Student: A tyrosine sits on one of the target's strands, in a site that extends onto a neighbouring helix. The target is a HicB family antitoxin from a type II toxin-antitoxin system of Vagococcus.

Target sequence: MLKTYLAVIQEGEEGGYTVYFPDVENAYTEGDTIEETMANAQEVLGVMLAYRIEAKEPFPTQSSMVAIHDSLKPNEFAALIQVDVSQYLRASTVVKKAVTIPDWLIKRAEKEGIDLSGTLVEALKEKLGV

Starting minibinder, 88 residues: MSEEEKEELRKAAAELYRKLKPALREPGRSISEIMREAYREIAPMGPELLKVLVELLGAVGKEYFEKGPPRSRGEILDEAYEEVMRRR

This is the structural model for those sequences.
Amino acid sequence: MLKTYLAVIQEGEEGGYTVYFPDVENAYTEGDTIEETMANAQEVLGVMLAYRIEAKEPFPTQSSMVAIHDSLKPNEFAALIQVDVSQYLRASTVVKKAVTIPDWLIKRAEKEGIDLSGTLVEALKEKLGV
Amino acid sequence: MSEEEKEELRKAAAELYRKLKPALREPGRSISEIMREAYREIAPMGPELLKVLVELLGAVGKEYFEKGPPRSRGEILDEAYEEVMRRR
């Protein structure tokens, strides 16, 4: 499940960057290079959104990009950060569950090499809005 | 929460705090890296401990973002731990 939030990134005078998400409480990180910073921003966003699911809290409302842009300080810039939240839910325990599926459907899925478990997980994520 | 559940949370939070402090004192380890590692370890223990984790590391990150590094991340964590647990 892909989610996108705007990050505010501060550039340090001696190099390095710090990051926060105006709409995602407690989502802060940093990096030494822009490449590291962007990867870390994605990571903290993913963990914080996964936490919302575990805590049974709604995802944060996204502010206007114009409003965030107008609040930027001279050493700051904004970046859109996209994350697949499902990658951060993998800390959850997996379970085995028996399901009943029409024989013809299973046979076609097997012939085509479809990953049944992966397909079910993706379908459940879509239905749950995660 | 029952008083028994609150006491279990306090013990788990104290253990989490003890693990976070040395991690935050190591240079070159990002808050997001530390958070993800801790999250993976404690997620099975329930959402209240996860909330403590995100509040503690959020407080560290917030001060660094807003004020820069006048204090070490460990000193910020010490203050945050007292505040977060006072609310519990």

How do they meet?

Tutor: Every structure and binding effect here is computed, with nothing measured in the lab. That tyrosine, target Tyr28, lies against Lys62 and Phe65 of the binder's third helix. The binder's second helix runs along target Glu43, Val47 and Tyr51.

Student: What comes of changing the binder's alanine 43 to valine and phenylalanine 65 to tryptophan?

Tutor: Predicted affinity rises, and this mutant becomes the working design. Val43, in the second helix, reaches target Glu54 and Arg90, where alanine has no lasting contact. Trp65 loses a backbone hydrogen bond to target Gln10, but covers the same strand surface and adds Val8. Larger side chains may bury more surface, though neither earns the credit alone.

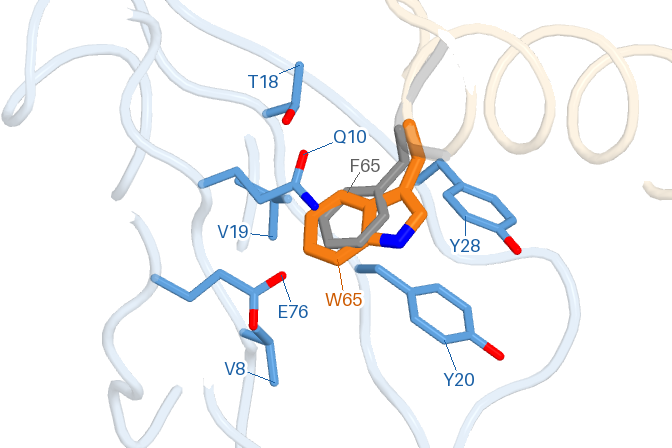
Phenylalanine 65 (gray) to tryptophan (orange), with target Val8, Gln10, Tyr20 and Tyr28 in blue. These views use one predicted model apiece and draw its polar contacts as dashes; the description keeps to bonds found in a majority of the models.

Student: How about serine 32 to phenylalanine and arginine 36 to alanine?

Tutor: They are predicted to weaken binding greatly, leaving no reliable placement for the binder. In the working design's second helix, Ser32 hydrogen-bonds to target Thr29 and Glu43, and Arg36 forms a salt bridge with that glutamate. Neither new side chain can supply those bonds.

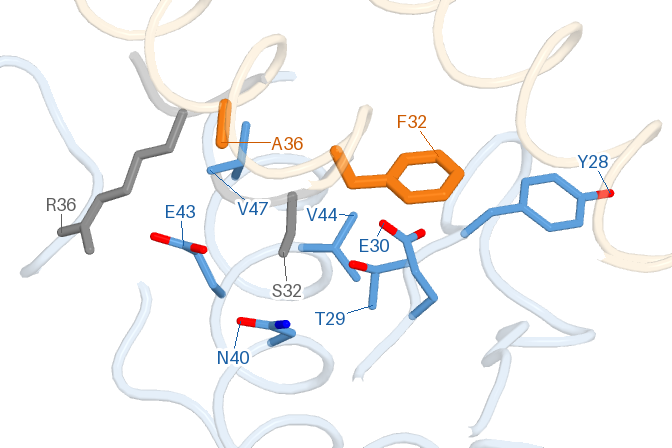
Serine 32 to phenylalanine and arginine 36 to alanine, overlaid on the earlier pose near target Thr29 and Glu43.

Student: And proline 47 to isoleucine, glutamate 55 to aspartate and lysine 62 to leucine?

Tutor: Predicted affinity falls sharply. The original third-helix residues meet target Ala55, Asn26 (only faintly) and Tyr28, respectively. The mutant's position is too uncertain to show which replacement matters.

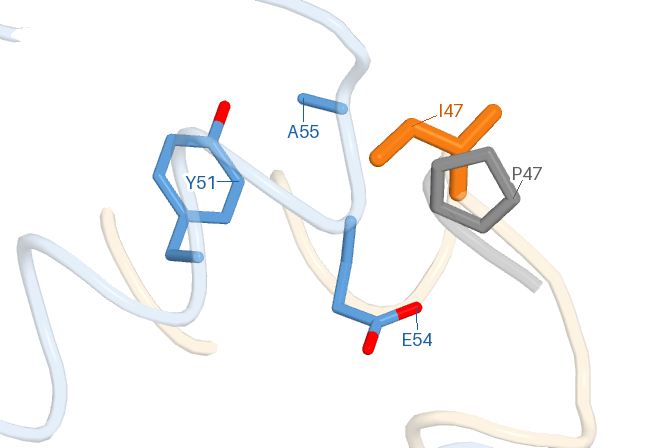
Proline 47 to isoleucine, beside target Tyr51, Glu54 and Ala55.

Student: What about proline 47 to valine with serine 72 to proline?

Tutor: This pair is expected to help, and both are carried forward. Binder Val47 rests against target Ala55 just as proline does, and loop position 72 has no steady contact either way. The contacts don't explain the gain, though proline might stiffen the loop.

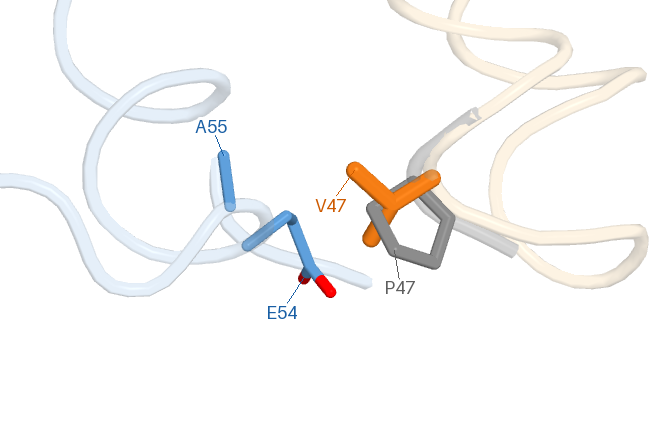
Proline 47 to valine, beside target Glu54 and Ala55.

Student: Arginine 36 to lysine and glycine 61 to lysine?

Tutor: They are predicted to impair binding severely, and no dependable complex emerges. Lysine keeps Arg36's charge but may not match its geometry against target Glu43, Val47 and Tyr88. Binder Gly61 grazes target Tyr28, so a long side chain there could also crowd the interface.

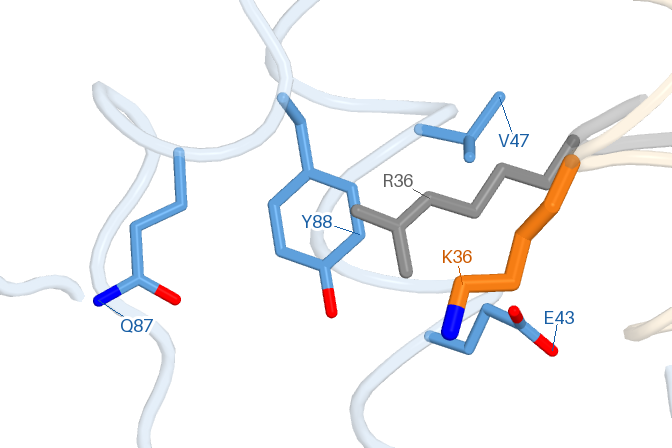
Arginine 36 to lysine, overlaid on the earlier pose near target Glu43, Val47 and Tyr88.

Student: What happens with lysine 62 to valine and tryptophan 65 to leucine?

Tutor: Predicted affinity drops steeply, and the binder's placement becomes uncertain. Both original residues lean on target Tyr28, and Trp65 also spreads over Thr18, Val19 and Tyr20. Smaller, branched side chains probably cover this broad face poorly.

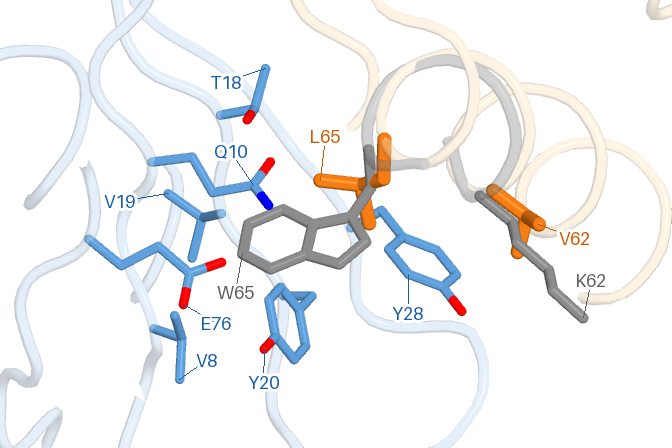
Tryptophan 65 to leucine and lysine 62 to valine, with target Gln10, Tyr20 and Tyr28.

Student: And glutamate 55 to serine with arginine 73 to alanine?

Tutor: That is expected to hurt badly. Ser55 skims target Asn26 much as glutamate does, but Ala73, in the fourth helix, loses the salt bridge to target Glu30. The missing charge pair is the likelier cause, although it isn't isolated.

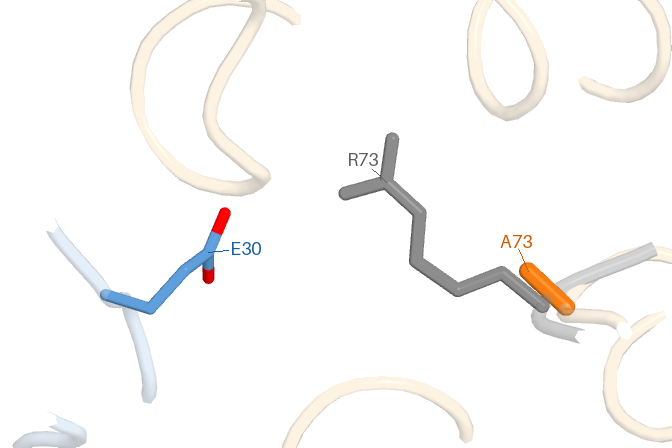
Arginine 73 to alanine, with target Glu30.

Student: How do serine 32 to methionine, lysine 62 to phenylalanine and tryptophan 65 to glutamate fare?

Tutor: Binding is predicted to weaken drastically, with no trustworthy arrangement of the chains. Methionine lacks the hydroxyl that Ser32 offers target Thr29 and Glu43, while glutamate puts a charge where Trp65 covers target Val8, Tyr20 and Tyr28. Either could be costly, and Phe62's share is unknown.

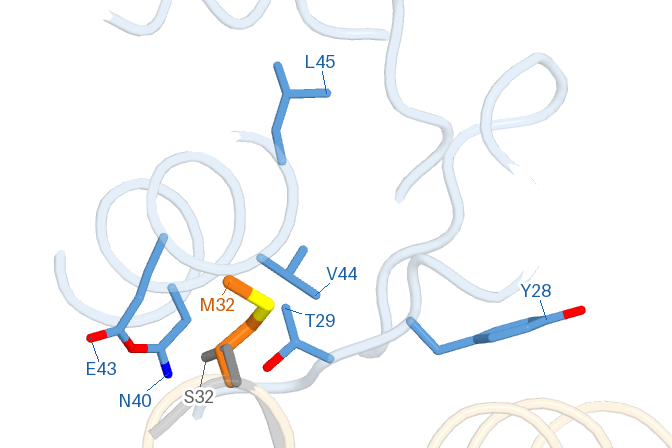
Serine 32 to methionine, overlaid on the earlier pose near target Thr29, Asn40 and Glu43.

Student: Isoleucine 31 to phenylalanine, valine 54 to serine and glycine 58 to threonine?

Tutor: Predicted affinity falls a long way, and the new contacts can't be read reliably. Binder Ile31 holds target Glu30 through a backbone hydrogen bond, Val54 nestles against target Asn26, Met48 and Tyr51, and Gly58 brushes target Asn26 and Tyr28. Serine may sacrifice nonpolar contact, while the others may add unwelcome bulk.

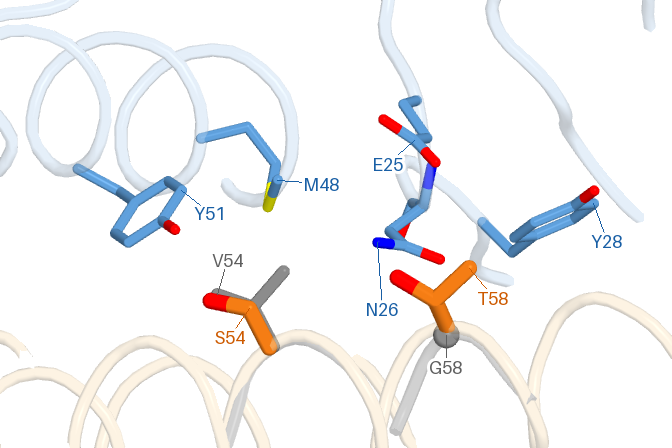
Valine 54 to serine and glycine 58 to threonine, overlaid on the earlier pose near target Asn26, Tyr28, Met48 and Tyr51.

Student: What of methionine 35 to glutamine and lysine 62 to isoleucine?

Tutor: They are expected to hurt greatly, leaving the docking in doubt. Binder Met35, in the second helix, lies on target Val47 and Met48, a greasy patch that probably suits an amide poorly. Isoleucine may also fit target Tyr28 less well than flexible lysine.

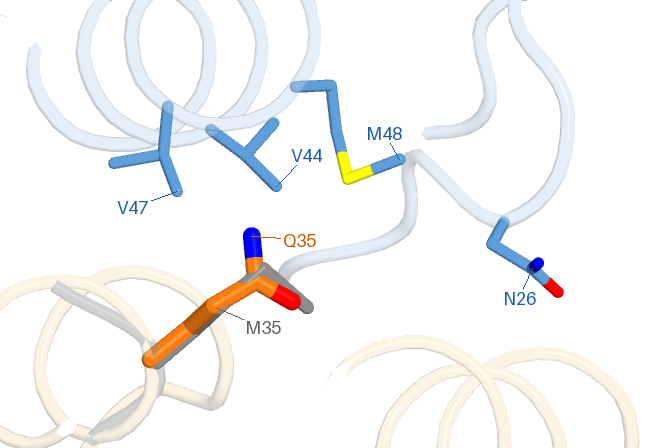
Methionine 35 to glutamine, overlaid on the earlier pose near target Val47 and Met48.

Student: And methionine 35 to leucine with lysine 62 to histidine?

Tutor: Predicted affinity is about the same, so the working design stays. Leu35 keeps target Val47 but loses Met48, and His62 still meets target Tyr28. Both positions evidently allow some variation.

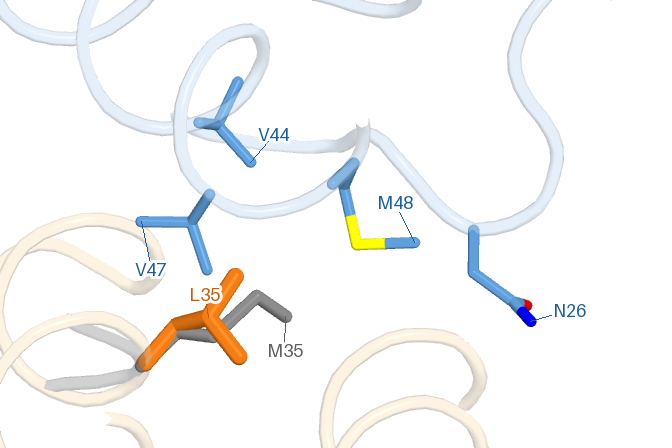
Methionine 35 to leucine, with target Val44, Val47 and Met48.

Student: What about valine 43 to alanine and tryptophan 65 to phenylalanine?

Tutor: Predicted binding hardly changes, and the working design keeps Val43 and Trp65. Ala43 retains only a glancing contact with target Arg90, and binder Val54 loses target Asn26. Phe65, however, covers the same residues as tryptophan and regains the backbone bond to target Gln10. Since this reverses the first mutant, that pair's advantage looks uncertain or dependent on context.

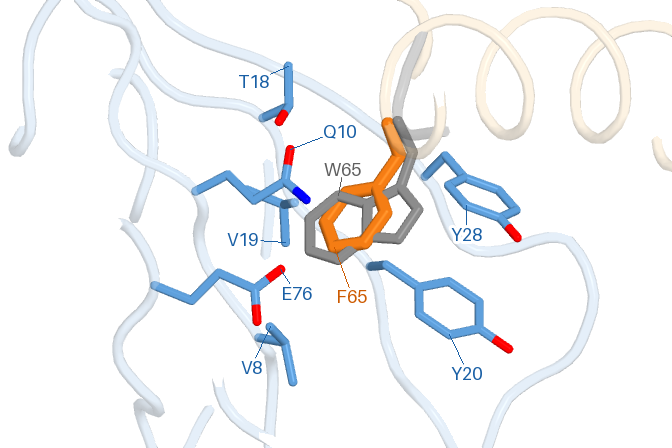
Tryptophan 65 to phenylalanine, with target Val8, Gln10, Tyr20 and Tyr28.

Student: Glutamate 33 to serine, arginine 40 to glutamate and proline 70 to serine?

Tutor: Together they are predicted to improve binding, and all join the working design. Binder position 33 keeps its backbone hydrogen bond to target Glu43, while positions 40, in the second helix, and 70, in a loop, make no lasting contact before or after. Removing a negative charge near Glu43 might ease repulsion, but the contacts don't settle it.

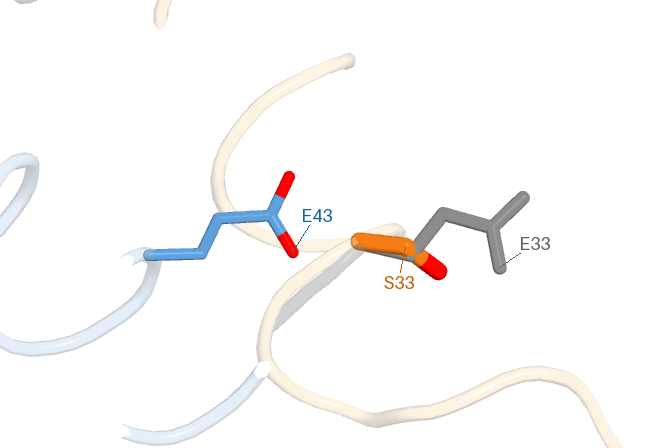
Glutamate 33 to serine, with target Glu43.

Student: How about tyrosine 39 to phenylalanine and valine 43 to leucine?

Tutor: Predicted affinity holds roughly level, and neither is kept. Phe39 loses the hydrogen bond to target Ala50's backbone but stays against Val47, Ala50 and Tyr51, adding Ser92. Leu43 keeps target Glu54 and trades Arg90 for Ser92. The ring at binder position 39 may matter more than its hydroxyl.

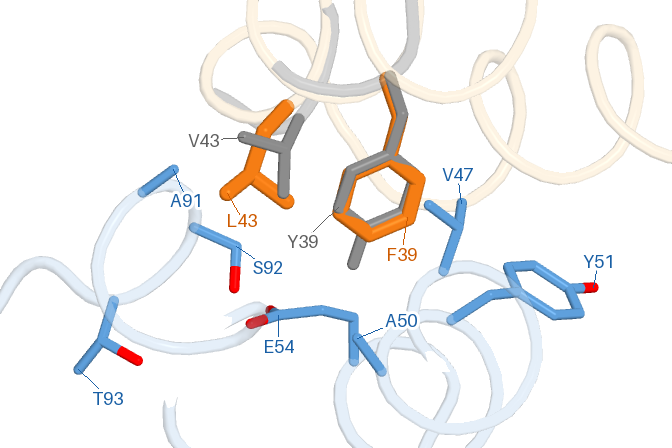
Tyrosine 39 to phenylalanine and valine 43 to leucine, with target Ala50, Tyr51, Glu54 and Ser92.

Student: And glutamate 55 to glutamine, glycine 58 to leucine and tryptophan 65 to leucine?

Tutor: These are predicted to impair binding heavily, with no convincing fit to the target. Leu65 probably gives up tryptophan's broad coverage of the strands, and Leu58 may crowd target Asn26 and Tyr28, which glycine only skims. Their effects can't be separated from that of Gln55, which replaces a faint contact with target Asn26.

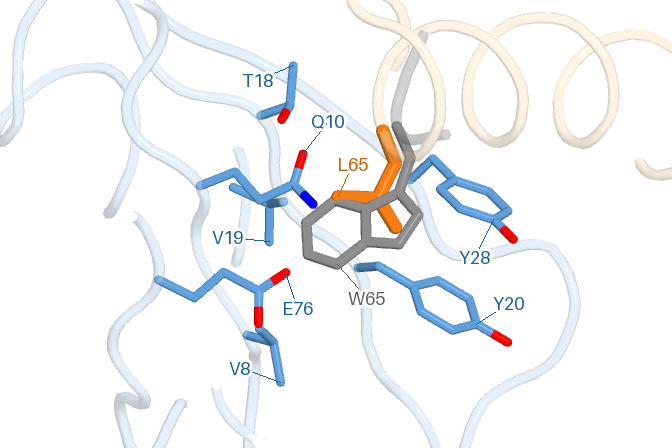
Tryptophan 65 to leucine, overlaid on the earlier pose near target Gln10, Tyr20 and Tyr28.

Student: What comes of serine 32 to arginine with tyrosine 39 to phenylalanine?

Tutor: Predicted affinity falls sharply. Arg32 gains a salt bridge to target Glu43 and hydrogen-bonds to Asn40, but loses Thr29 and Val44. Binder Ser33 loses its backbone bond to target Glu43 and Arg36 leaves target Val47, although binder Tyr64 picks up target Thr18 and Glu30. Phe39 again lacks the bond to target Ala50, a loss tolerated in the earlier pairing, so I suspect the bulky arginine displaces the helix.

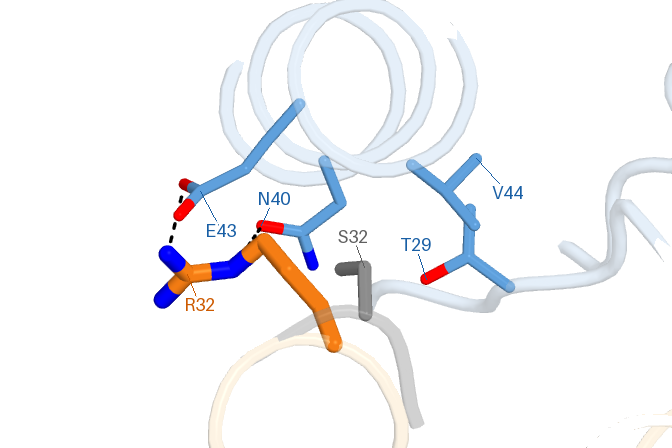
Serine 32 to arginine, with target Thr29, Asn40, Glu43 and Val44.

Student: Which design is best overall?

Tutor: The working design, with this sequence: MSEEEKEELRKAAAELYRKLKPALREPGRSISSIMREAYEEIVPMGVELLKVLVELLGAVGKEYWEKGPSRPRGEILDEAYEEVMRRR

It carries Ser33, Glu40, Val43, Val47, Trp65, Ser70 and Pro72. It is predicted to bind far better than the start, with a confidently modelled interface.

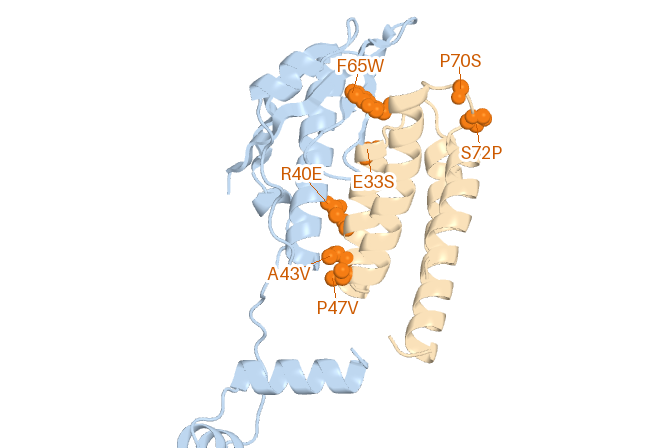
The final complex, with the target pale blue, the binder pale orange and side chains that differ from the start as orange spheres.

Student: So what does this target want from a binder?

Tutor: The predictions favor a small hydrogen-bonding serine at binder position 32, against target Thr29 and Glu43, flanked by backbone bonds from positions 31 and 33. They favor arginines at 36 and 73 to pair with target Glu43 and Glu30. The target's helical patch of Val47, Met48 and Tyr51 suits nonpolar side chains at binder positions 35 and 54 and a ring at 39. Its strand face around Tyr28 suits tryptophan or phenylalanine at binder position 65, with lysine or histidine at 62.

Because the replacements come in groups, each preference is an inference. With that caution, the predictions favor a binder that avoids bulk at 32, 58 and 61, polar side chains at 35 and 54, and the loss of either arginine or of the aromatic ring at 65.